Substitutions in an antibody Fv against a putative pre-16S rRNA nuclease

The target is a putative pre-16S rRNA nuclease from Verrucomicrobiales: MSDWIKAMGMDYGAARIGLAVSDDIGLLAHPLETVSAADPDRAAGRIAELVRERKTEDLVVGLPLHMDGGEGDAVTAVRRFVERLRPLLPAGVRVHERDERHSTRDAMAKLHAAGRTTKNTRKIIDQAAAVEILQGWLDQRAGG

The starting Fv, numbered sequentially along each chain, is: VH: EVQLVESGGGLVKPGGSLKLSCAASGFNFEYYAMSWVRQTPEKRLEWVAMIQPLIDRKYYPDSVKGRFTISRDNAKNTLYLQMSSLRSEDTAMYYCARLEPGGVFDYWGQGTLVTVSS VL: DIQMTQSPASQSASLGESVTITCLASQTIKKGLAWYQQKPGKSPQLLIYAASNLADGVPSRFSGSGSGTKFSFKISSLQAEDFVSYYCQQVYSLQYTFGGGTKLEIK

Computed backbone of the complex, before any changes:
């Protein structure tokens, strides 16, 4: 049995999916990759490949609730993608949904926009969002 | 080739301030957590500060919290350590280090010496 | 904070011998331990992570073992370049702490 926490964070979007990975002891989240979501089957396949390569045990998925806690089309899209992904994941991988209502996504966009191309900036923002999702989950596990 | 080059060390009196810089090259700087680690004259290694990649989270031990501030400028691939209210026990070689997603410091700079003395 | 007690502080040995260095953690750190080598006038270099895994390019004469609170680092068949300093570090907690170091000297 592993003494490690091997976790991955996912920021799903219709165009792009940002990914983050934990260190082996589960203290810090790091950026991993931005995956195109244009072909959902290819995206799910790539993510499953990364989960397998990194021996991920926990996948943390951002859940874009409305500020009042309601669920809309964005939540439905996230859950539909997760159901497409789930049969491709190794046995025993746990999937967690994490509330994103207080995400710093817009602040991160402003921070990273200076001196970058629009395309490169989008990839960085997606990965930063995934890092925030995963780091929040890791922090909550460590002490609540 | 990964390179980390520290600068800004020097002699300073107790209570003074100093700002260290670390120029990074050979890797995608903004994607890595970065840290400062110091080595005392007694050769003890002490972690001093860490800043996460891409998000605004910074960490310090109690010994420097409130006195030291880590920051980064990703456009310039530069890490900083602003030190204030310096004490004699802050005398050390200060290393810039990269944190790998395994919790370890995989690349270190050559260090810059800070001496706090009356 | 997690205190790391490293022993011995210094050790003499001859070429070709084996040495073992110990680190004790004040509480369980599972396998969250790294070992570093530091040559005179240089910064530390990572040798071992997760208690027992060799970093890329590290010779197989270096090994690490242990879990929980007691950890060992061993150098088999000492080479001339191995007579330098070694440090353990716990990576279990964000309050990263290091052992006090071991200076290995040629007899």
């Amino acid at each position: 049995m592993s003494d490690w926490i091997k976790a991955m964070g996912m920021d799903y979007g219709a165009a792009r999916i940002g990914l983050a990975v934990s260190d082996d002891i589960g203290l810090l989240a790091h950026p991993l990759e931005t995956v195109s979501a244009a072909d959902p089957d290819r995206a799910a396949g790539r993510i499953a490949e990364l989960v397998r390569e990194r021996k991920t045990e926990d996948l943390v998925v951002g859940l874009p609730l409305h500020m009042d806690g309601g669920e809309g089309d964005a939540v439905t899209a996230v859950r539909r993608f997760v159901e497409r992904l789930r049969p491709l994941l190794p046995a025993g991988v746990r999937v967690h949904e994490r509330d994103e209502r207080h995400s710093t996504r817009d602040a991160m966009a402003k921070l990273h926009a200076a001196g970058r191309t629009t395309k490169n900036t989008r990839k960085i923002i997606d990965q930063a969002a995934a890092v925030e999702i995963l780091q929040g989950w890791l922090d909550q596990r460590a002490g609540g | 080739e990964v390179q980390l080059v520290e600068s800004g060390g020097g002699l300073v009196k107790p209570g003074g301030s100093l700002k260290l810089s670390c120029a990074a090259s050979g890797f995608n700087f903004e994607y890595y957590a970065m840290s400062w680690v110091r080595q005392t004259p007694e050769k003890r290694l002490e972690w001093v500060a860490m800043i996460q990649p891409l998000i605004d989270r910074k960490y310090y031990p109690d010994s420097v919290k409130g006195r030291f501030t880590i920051s980064r400028d990703n456009a310039k691939n530069t890490l900083y350590l602003q030190m204030s209210s310096l004490r004699s026990e802050d005398t050390a070689m200060y290393y810039c280090a990269r944190l790998e997603p395994g919790g370890v410091f995989d690349y270190w700079g050559q260090g810059t010496l800070v001496t706090v003395s009356s | 904070d997690i205190q790391m007690t490293q022993s011995p502080a210094s050790q003499s040995a001859s070429l070709g011998e084996s040495v073992t260095i110990t680190c004790l953690a004040s509480q369980t750190i599972k396998k969250g331990l790294a070992w570093y080598q530091q040559k005179p006038g240089k910064s530390p270099q990572l040798l071992i992570y997760a208690a027992s895994n060799l970093a890329d390019g590290v010779p197989s004469r270096f090994s690490g073992s242990g879990s929980g609170t007691k950890f060992s680092f061993k150098i088999s068949s000492l080479q001339a370049e191995d007579f330098v300093s070694y440090y353990c570090q716990q990576v279990y907690s964000l309050q990263y702490t290091f052992g006090g170091g071991t200076k290995l000297e040629i007899k």

All structures and binding outcomes here are computed predictions, not assay results.

If VH p.Pro53Leu/p.Ile55Phe and VL p.Leu94Ala/p.Tyr96Asp were made, would predicted binding suffer?

Prediction: Yes, it would. In the starting design, the first template, VH Pro53 rests on target Pro31, and VH Ile55 lies against target Met108, Val131, Glu132 and Gln135. VL Leu94 covers target Leu27 and Leu28, while VL Tyr96 grazes the latter. The variant has no reliable pose, so crowding in VH and lost hydrophobic cover in VL are only possible explanations. The template stays.

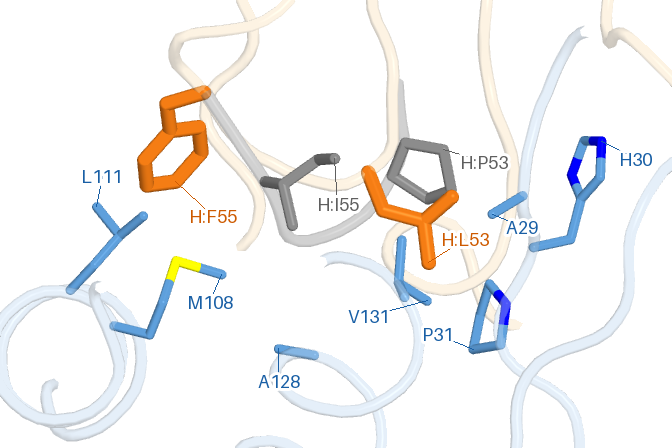
VH p.Pro53Leu/p.Ile55Phe is overlaid on the template's pose near target Pro31, Met108 and Val131, with old side chains gray, new ones orange and target residues blue. Throughout, dashed lines are the polar contacts of just the one model drawn; the text follows the consensus of the predictions, so the two can differ.

If VH p.Tyr31Ser were made, would you expect a stronger or weaker binder?

Prediction: Weaker. This CDR-H1 tyrosine lies against target Pro31, Ile124 and Gln127. The serine variant cannot be placed with confidence, but a small polar side chain probably covers too little of this largely nonpolar patch. Tyrosine is retained.

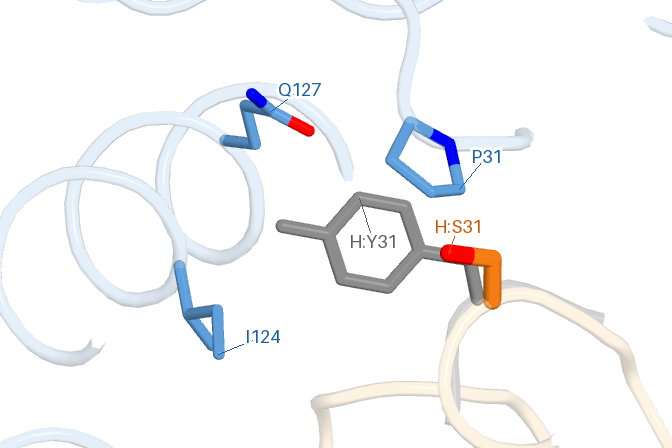
VH p.Tyr31Ser is shown beside target Pro31, Ile124 and Gln127.

Assuming VH p.Arg57Gln/p.Leu99Gln/p.Pro101Asn with VL p.Leu94Ala were built, would it beat the template in modelled binding?

Prediction: Probably not; it would fall short. VH Arg57 forms salt bridges with target Glu132 and Asp139, and VH Pro101 meets target His30. Target Leu28 is covered by VL Leu94 and brushed by VH Leu99. The new pose is uncertain, and losing either charge or nonpolar surface could be responsible. Nothing carries forward.

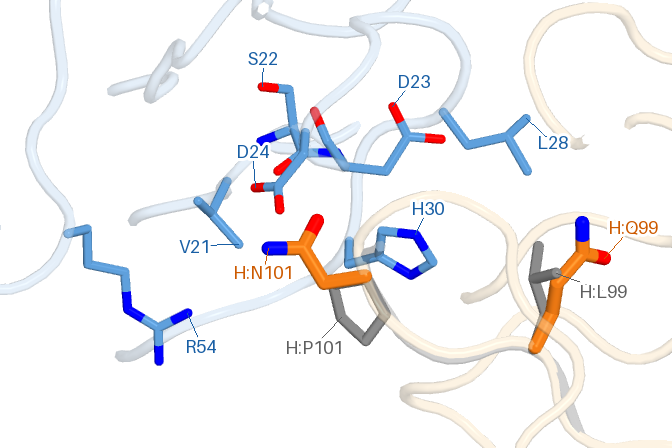
VH p.Leu99Gln/p.Pro101Asn is overlaid on the template's pose near target Asp23, Leu28 and His30.

Could you tell me whether VH p.Pro101Ile/p.Gly103Leu loses or gains predicted affinity relative to the template?

Prediction: It gains affinity. In CDR-H3, Ile101 keeps proline's contact with target His30 and adds target Asp23. VH Gly103 only skims that aspartate, whereas leucine settles against it and target Ile25, Leu27 and Leu28. Burying this hydrophobic loop plausibly explains the gain, though neither substitution is tested alone. Both enter the template.

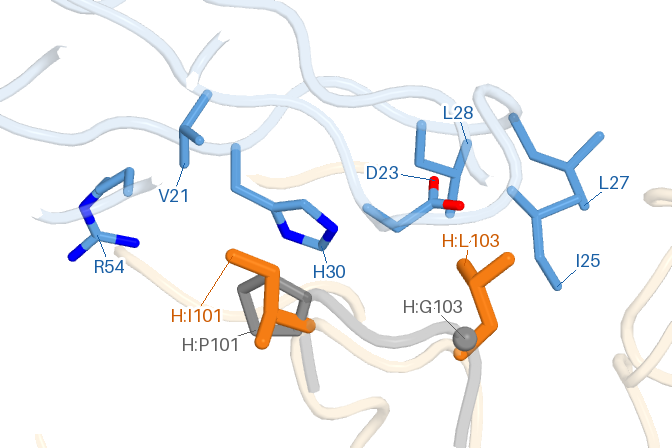
VH p.Pro101Ile/p.Gly103Leu is shown with target Asp23, Ile25, Leu27, Leu28 and His30.

Is VH p.Met50Val/p.Ile55Tyr expected to gain or lose affinity?

Prediction: Likely to lose a great deal. In CDR-H2, Met50 contacts target Leu28, and Ile55 nestles among the target's helical residues Met108, Ala128, Val131, Glu132 and Gln135. No dependable pose emerges for the variant. Valine may lack methionine's reach, or tyrosine may be too bulky for the helical site. Both are dropped.

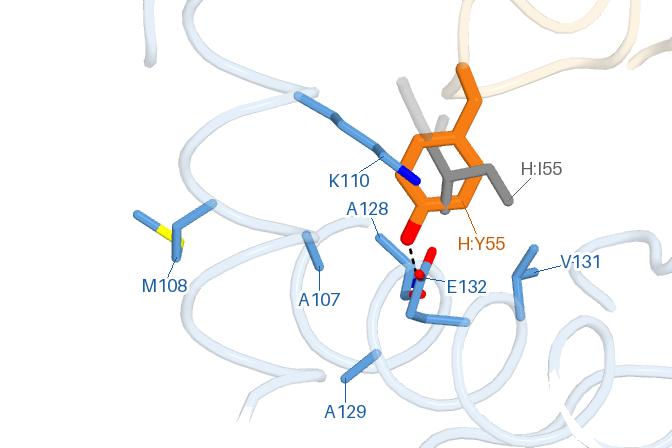
VH p.Ile55Tyr is shown among target Met108, Ala128, Val131 and Glu132.

Judge VH p.Ile55Val/p.Asp56Gln: does computed binding drop?

Prediction: Yes, sharply. Valine trims a carbon from VH Ile55 where it meets the target helices, and glutamine removes the charge of VH Asp56, which only grazes target Met108 and Leu111. With the new pose unresolved, the contacts do not explain so large a loss. The template is unchanged.

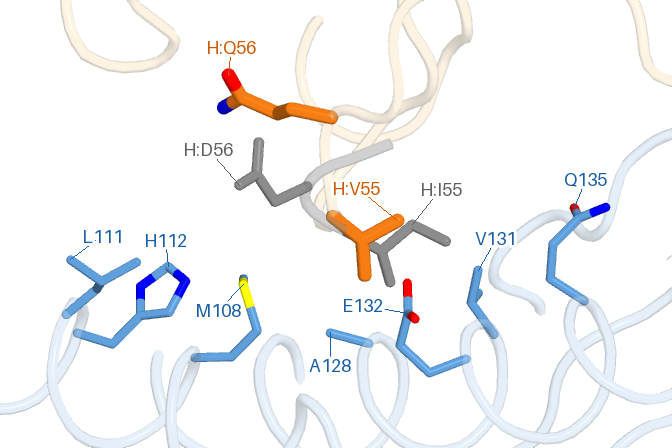
VH p.Ile55Val/p.Asp56Gln is shown near target Met108, Leu111 and Val131.

If VH p.Ile101Phe were made, would predicted binding suffer?

Prediction: Yes, it would. VH Ile101 fits against target Asp23 and His30, while the phenylalanine variant has no trustworthy placement. Both side chains are hydrophobic, suggesting that the ring's size or shape is the difficulty. Isoleucine stays.

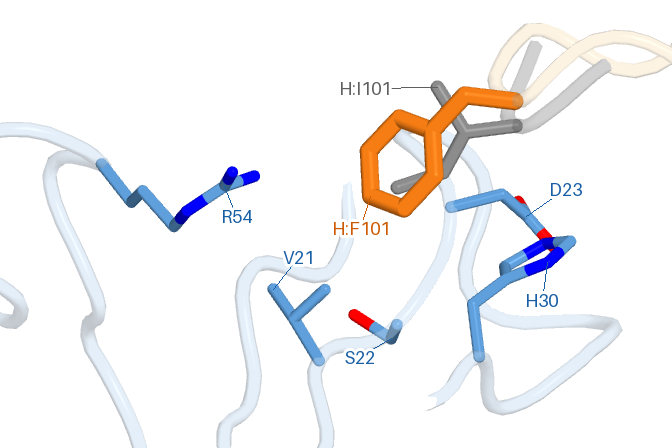
VH p.Ile101Phe is shown beside target Val21, Asp23 and His30.

If VH p.Tyr31Leu were made, would you expect a stronger or weaker binder?

Prediction: Stronger. In this template, VH Tyr31 has only target Pro31 as a firm partner, and leucine preserves that contact. A medium-sized nonpolar side chain seems sufficient where serine is not. Elsewhere, VH Arg57 loses its salt bridge to target Glu132 and VL Val91 loosens from target Ile25, so contacts alone do not explain the gain. Leucine joins the template.

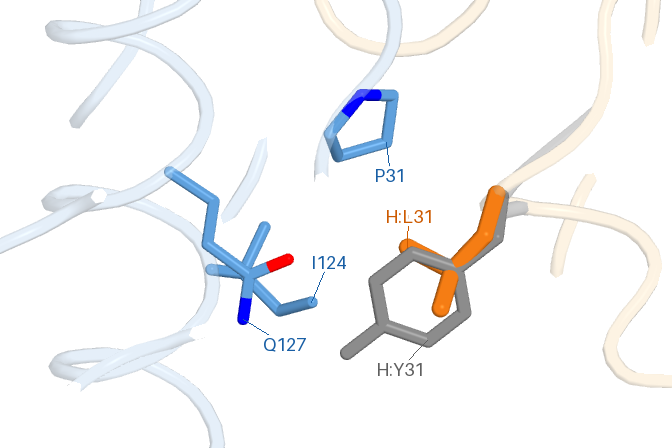
VH p.Tyr31Leu is shown with target Pro31, Ile124 and Gln127.

Assuming VH p.Glu30Met/p.Pro53Leu/p.Tyr59His/p.Leu103Ile were built, would it beat the template in modelled binding?

Prediction: Probably not; it would fall far short. VH Glu30 forms a salt bridge with target Arg116, which methionine cannot reproduce. VH Pro53 meets target Pro31, VH Tyr59 meets target Leu28, and VH Leu103 covers the target's hydrophobic loop. Reshaping any of these could hurt, and no firm pose is available to separate them. All four substitutions are discarded.

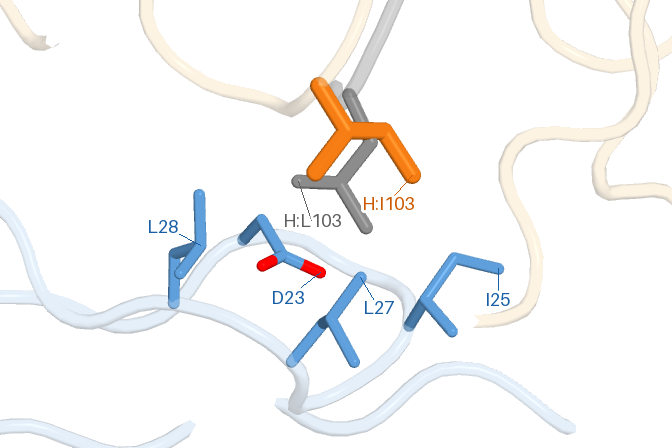
VH p.Leu103Ile is shown against target Asp23, Ile25, Leu27 and Leu28.

Could you tell me whether VH p.Pro53Ala with VL p.Lys31Arg loses or gains predicted affinity?

Prediction: It gains a great deal. The partners are unchanged and do not explain this: VH Ala53 still rests on target Pro31, and VL Arg31 on target Trp4. Alanine might let CDR-H2 relax, or arginine's flat, charged end might suit the indole ring. Neither can be credited alone, and both carry forward.

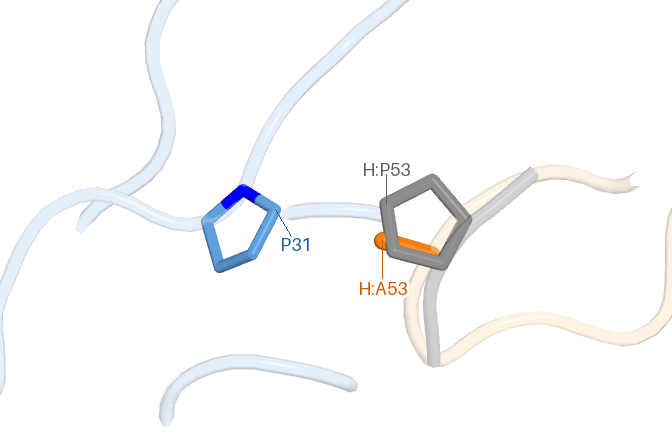
VH p.Pro53Ala is shown next to target Pro31.

Is VH p.Glu30Gln/p.Arg57Gln/p.Leu103Tyr with VL p.Leu94Trp expected to gain or lose affinity?

Prediction: Likely to lose heavily. The glutamines remove the charges that pair VH Glu30 with target Arg116 and VH Arg57 with target Asp139. Large aromatics replace two leucines lying against target Leu27 and Leu28 and may crowd them, although the variant's pose is undetermined. The template stands.

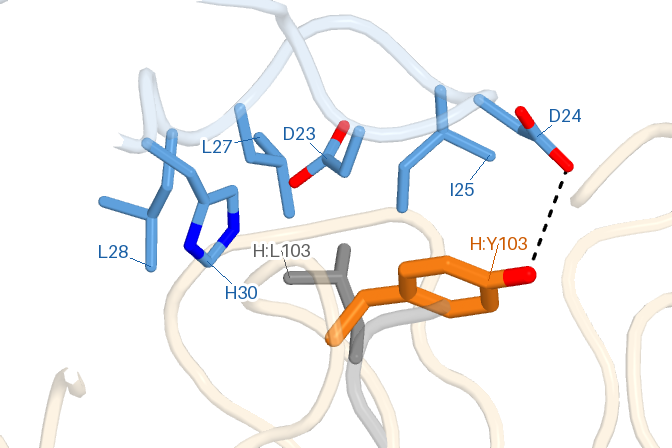
VH p.Leu103Tyr is shown near target Asp23, Ile25, Leu27 and Leu28.

Judge VL p.Lys30Arg: does computed binding drop?

Prediction: No, it holds about steady. This CDR-L1 lysine leans on target Asp3. Arginine keeps the contact and adds hydrogen bonds to the backbone of target Ser2 and Asp3. Near a chain end, such bonds may do little more than replace those made with water. The template keeps lysine.

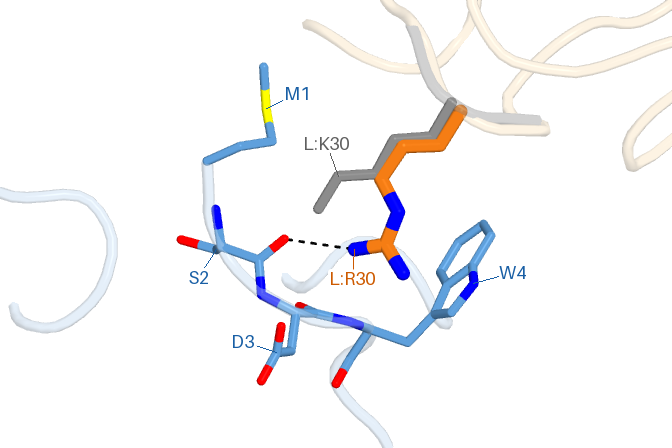
VL p.Lys30Arg is shown beside target Ser2, Asp3 and Trp4.

If VH p.Leu31Ser/p.Arg57Lys/p.Leu103Ser and VL p.Lys30Arg were made, would predicted binding suffer?

Prediction: Yes, severely. VH Ser31 scarcely reaches target Pro31, and VH Ser103 trades leucine's broad packing for a hydrogen bond to target Asp23. VH Lys57 keeps the salt bridge to target Asp139 but loses target Gln135, while VL Arg30 bonds to the backbone of target Asp3. VL Tyr92 also leaves target Ile25, though VL Ala50 and Tyr96 pick up target Trp4 and Leu27, respectively. Lost hydrophobic burial is a plausible cause, and nothing is kept.

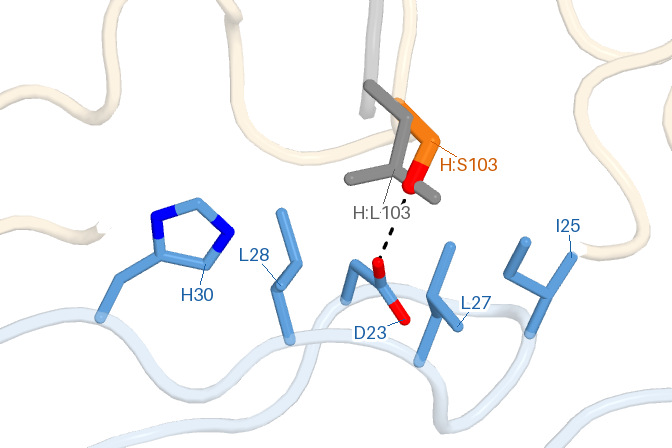
VH p.Leu103Ser is shown with target Asp23, Ile25, Leu27 and Leu28.

If VH p.Glu30Asp/p.Gln52Thr were made, would you expect a stronger or weaker binder?

Prediction: Weaker. VH Asp30 keeps the charge but loses the salt bridge to target Arg116 and most contact with target Ile124. VH Thr52 lacks glutamine's hydrogen bonds to target Gln135 and the Ala29 backbone, and only skims target Leu28. Nearby, VH Leu54 loses its packing and backbone hydrogen bond with target His112. Both replacements appear too short, and neither is adopted.

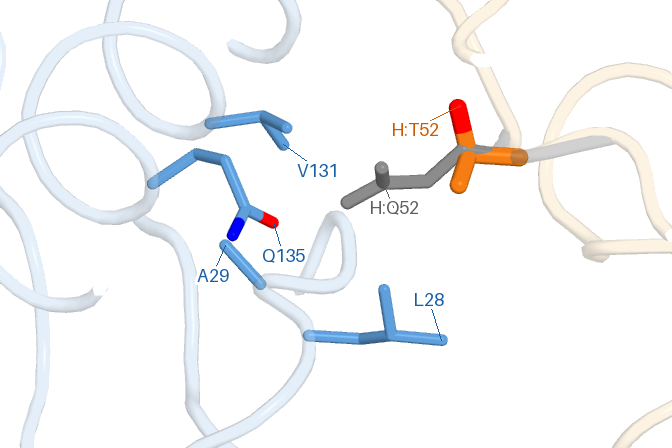
VH p.Gln52Thr is shown near target Leu28, Ala29 and Gln135.

Assuming VH p.Ala33Ser with VL p.Lys30Arg/p.Gly32Ala/p.Val91Thr were built, would it beat the template in modelled binding?

Prediction: Most likely, yes. From positions previously lacking steady contact, VL Ala32 meets target Ile25, and VH Ser33 brushes target Leu28 and His30. VL Arg30 exchanges packing against target Asp3 for a bond to its backbone, and VL Thr91, like valine, grazes target Ile25 and Leu27. The VH Ile101 backbone gains a hydrogen bond to target His30. Since the arginine alone changes little, the gain probably involves the other substitutions. All four are kept.

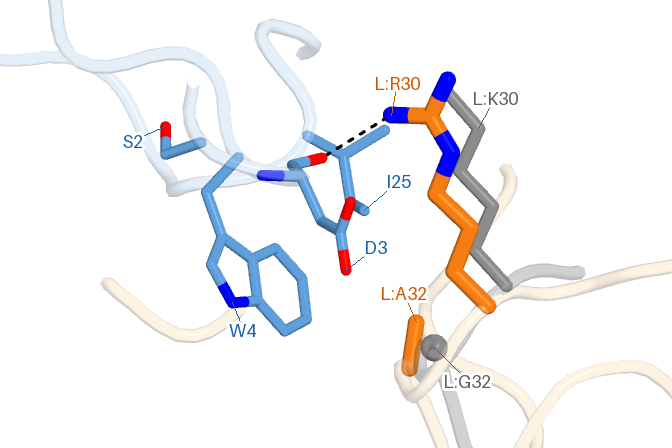
VL p.Lys30Arg/p.Gly32Ala is shown with target Ser2, Asp3, Trp4 and Ile25.

The best design carries VH p.Tyr31Leu/p.Ala33Ser/p.Pro53Ala/p.Pro101Ile/p.Gly103Leu and VL p.Lys30Arg/p.Lys31Arg/p.Gly32Ala/p.Val91Thr. It has a confidently modelled interface and is predicted to bind far better than the start: VH: EVQLVESGGGLVKPGGSLKLSCAASGFNFELYSMSWVRQTPEKRLEWVAMIQALIDRKYYPDSVKGRFTISRDNAKNTLYLQMSSLRSEDTAMYYCARLEIGLVFDYWGQGTLVTVSS VL: DIQMTQSPASQSASLGESVTITCLASQTIRRALAWYQQKPGKSPQLLIYAASNLADGVPSRFSGSGSGTKFSFKISSLQAEDFVSYYCQQTYSLQYTFGGGTKLEIK

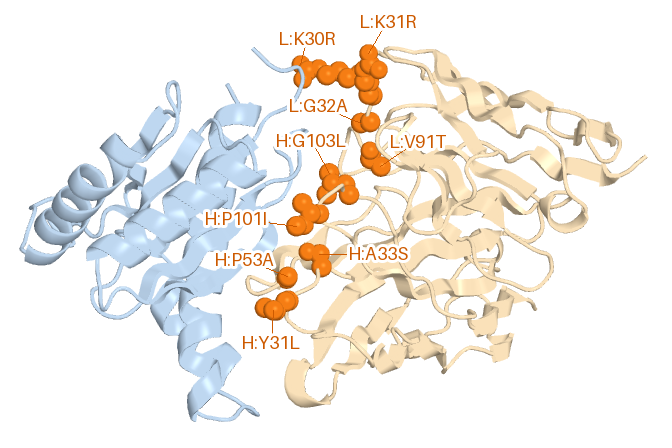
The final complex has the target pale blue, the binder pale orange and side chains differing from the start as orange spheres.

The predictions favor mostly aliphatic cover for the target loop around Ile25, Leu27 and Leu28, supplied by VH Met50 and Leu103 and VL Ala32 and Leu94, alongside VH Tyr59 and VL Tyr92. They also favor VH Ile101 at target His30, VH Leu31, Ala53 and Leu54 around target Pro31, and VH Ile55 against the helices. The favored polar side chains are long: VH Glu30 for target Arg116, VH Gln52 for target Ala29 and Gln135, and VH Arg57 for target Asp139.

Single substitutions argue against serine at VH 31 and phenylalanine at VH 101. Combined steps suggest, less directly, avoiding leucine at VH 53, replacing VH Ile55, VH Leu103 or VL Leu94, and shortening or neutralizing the long polar side chains.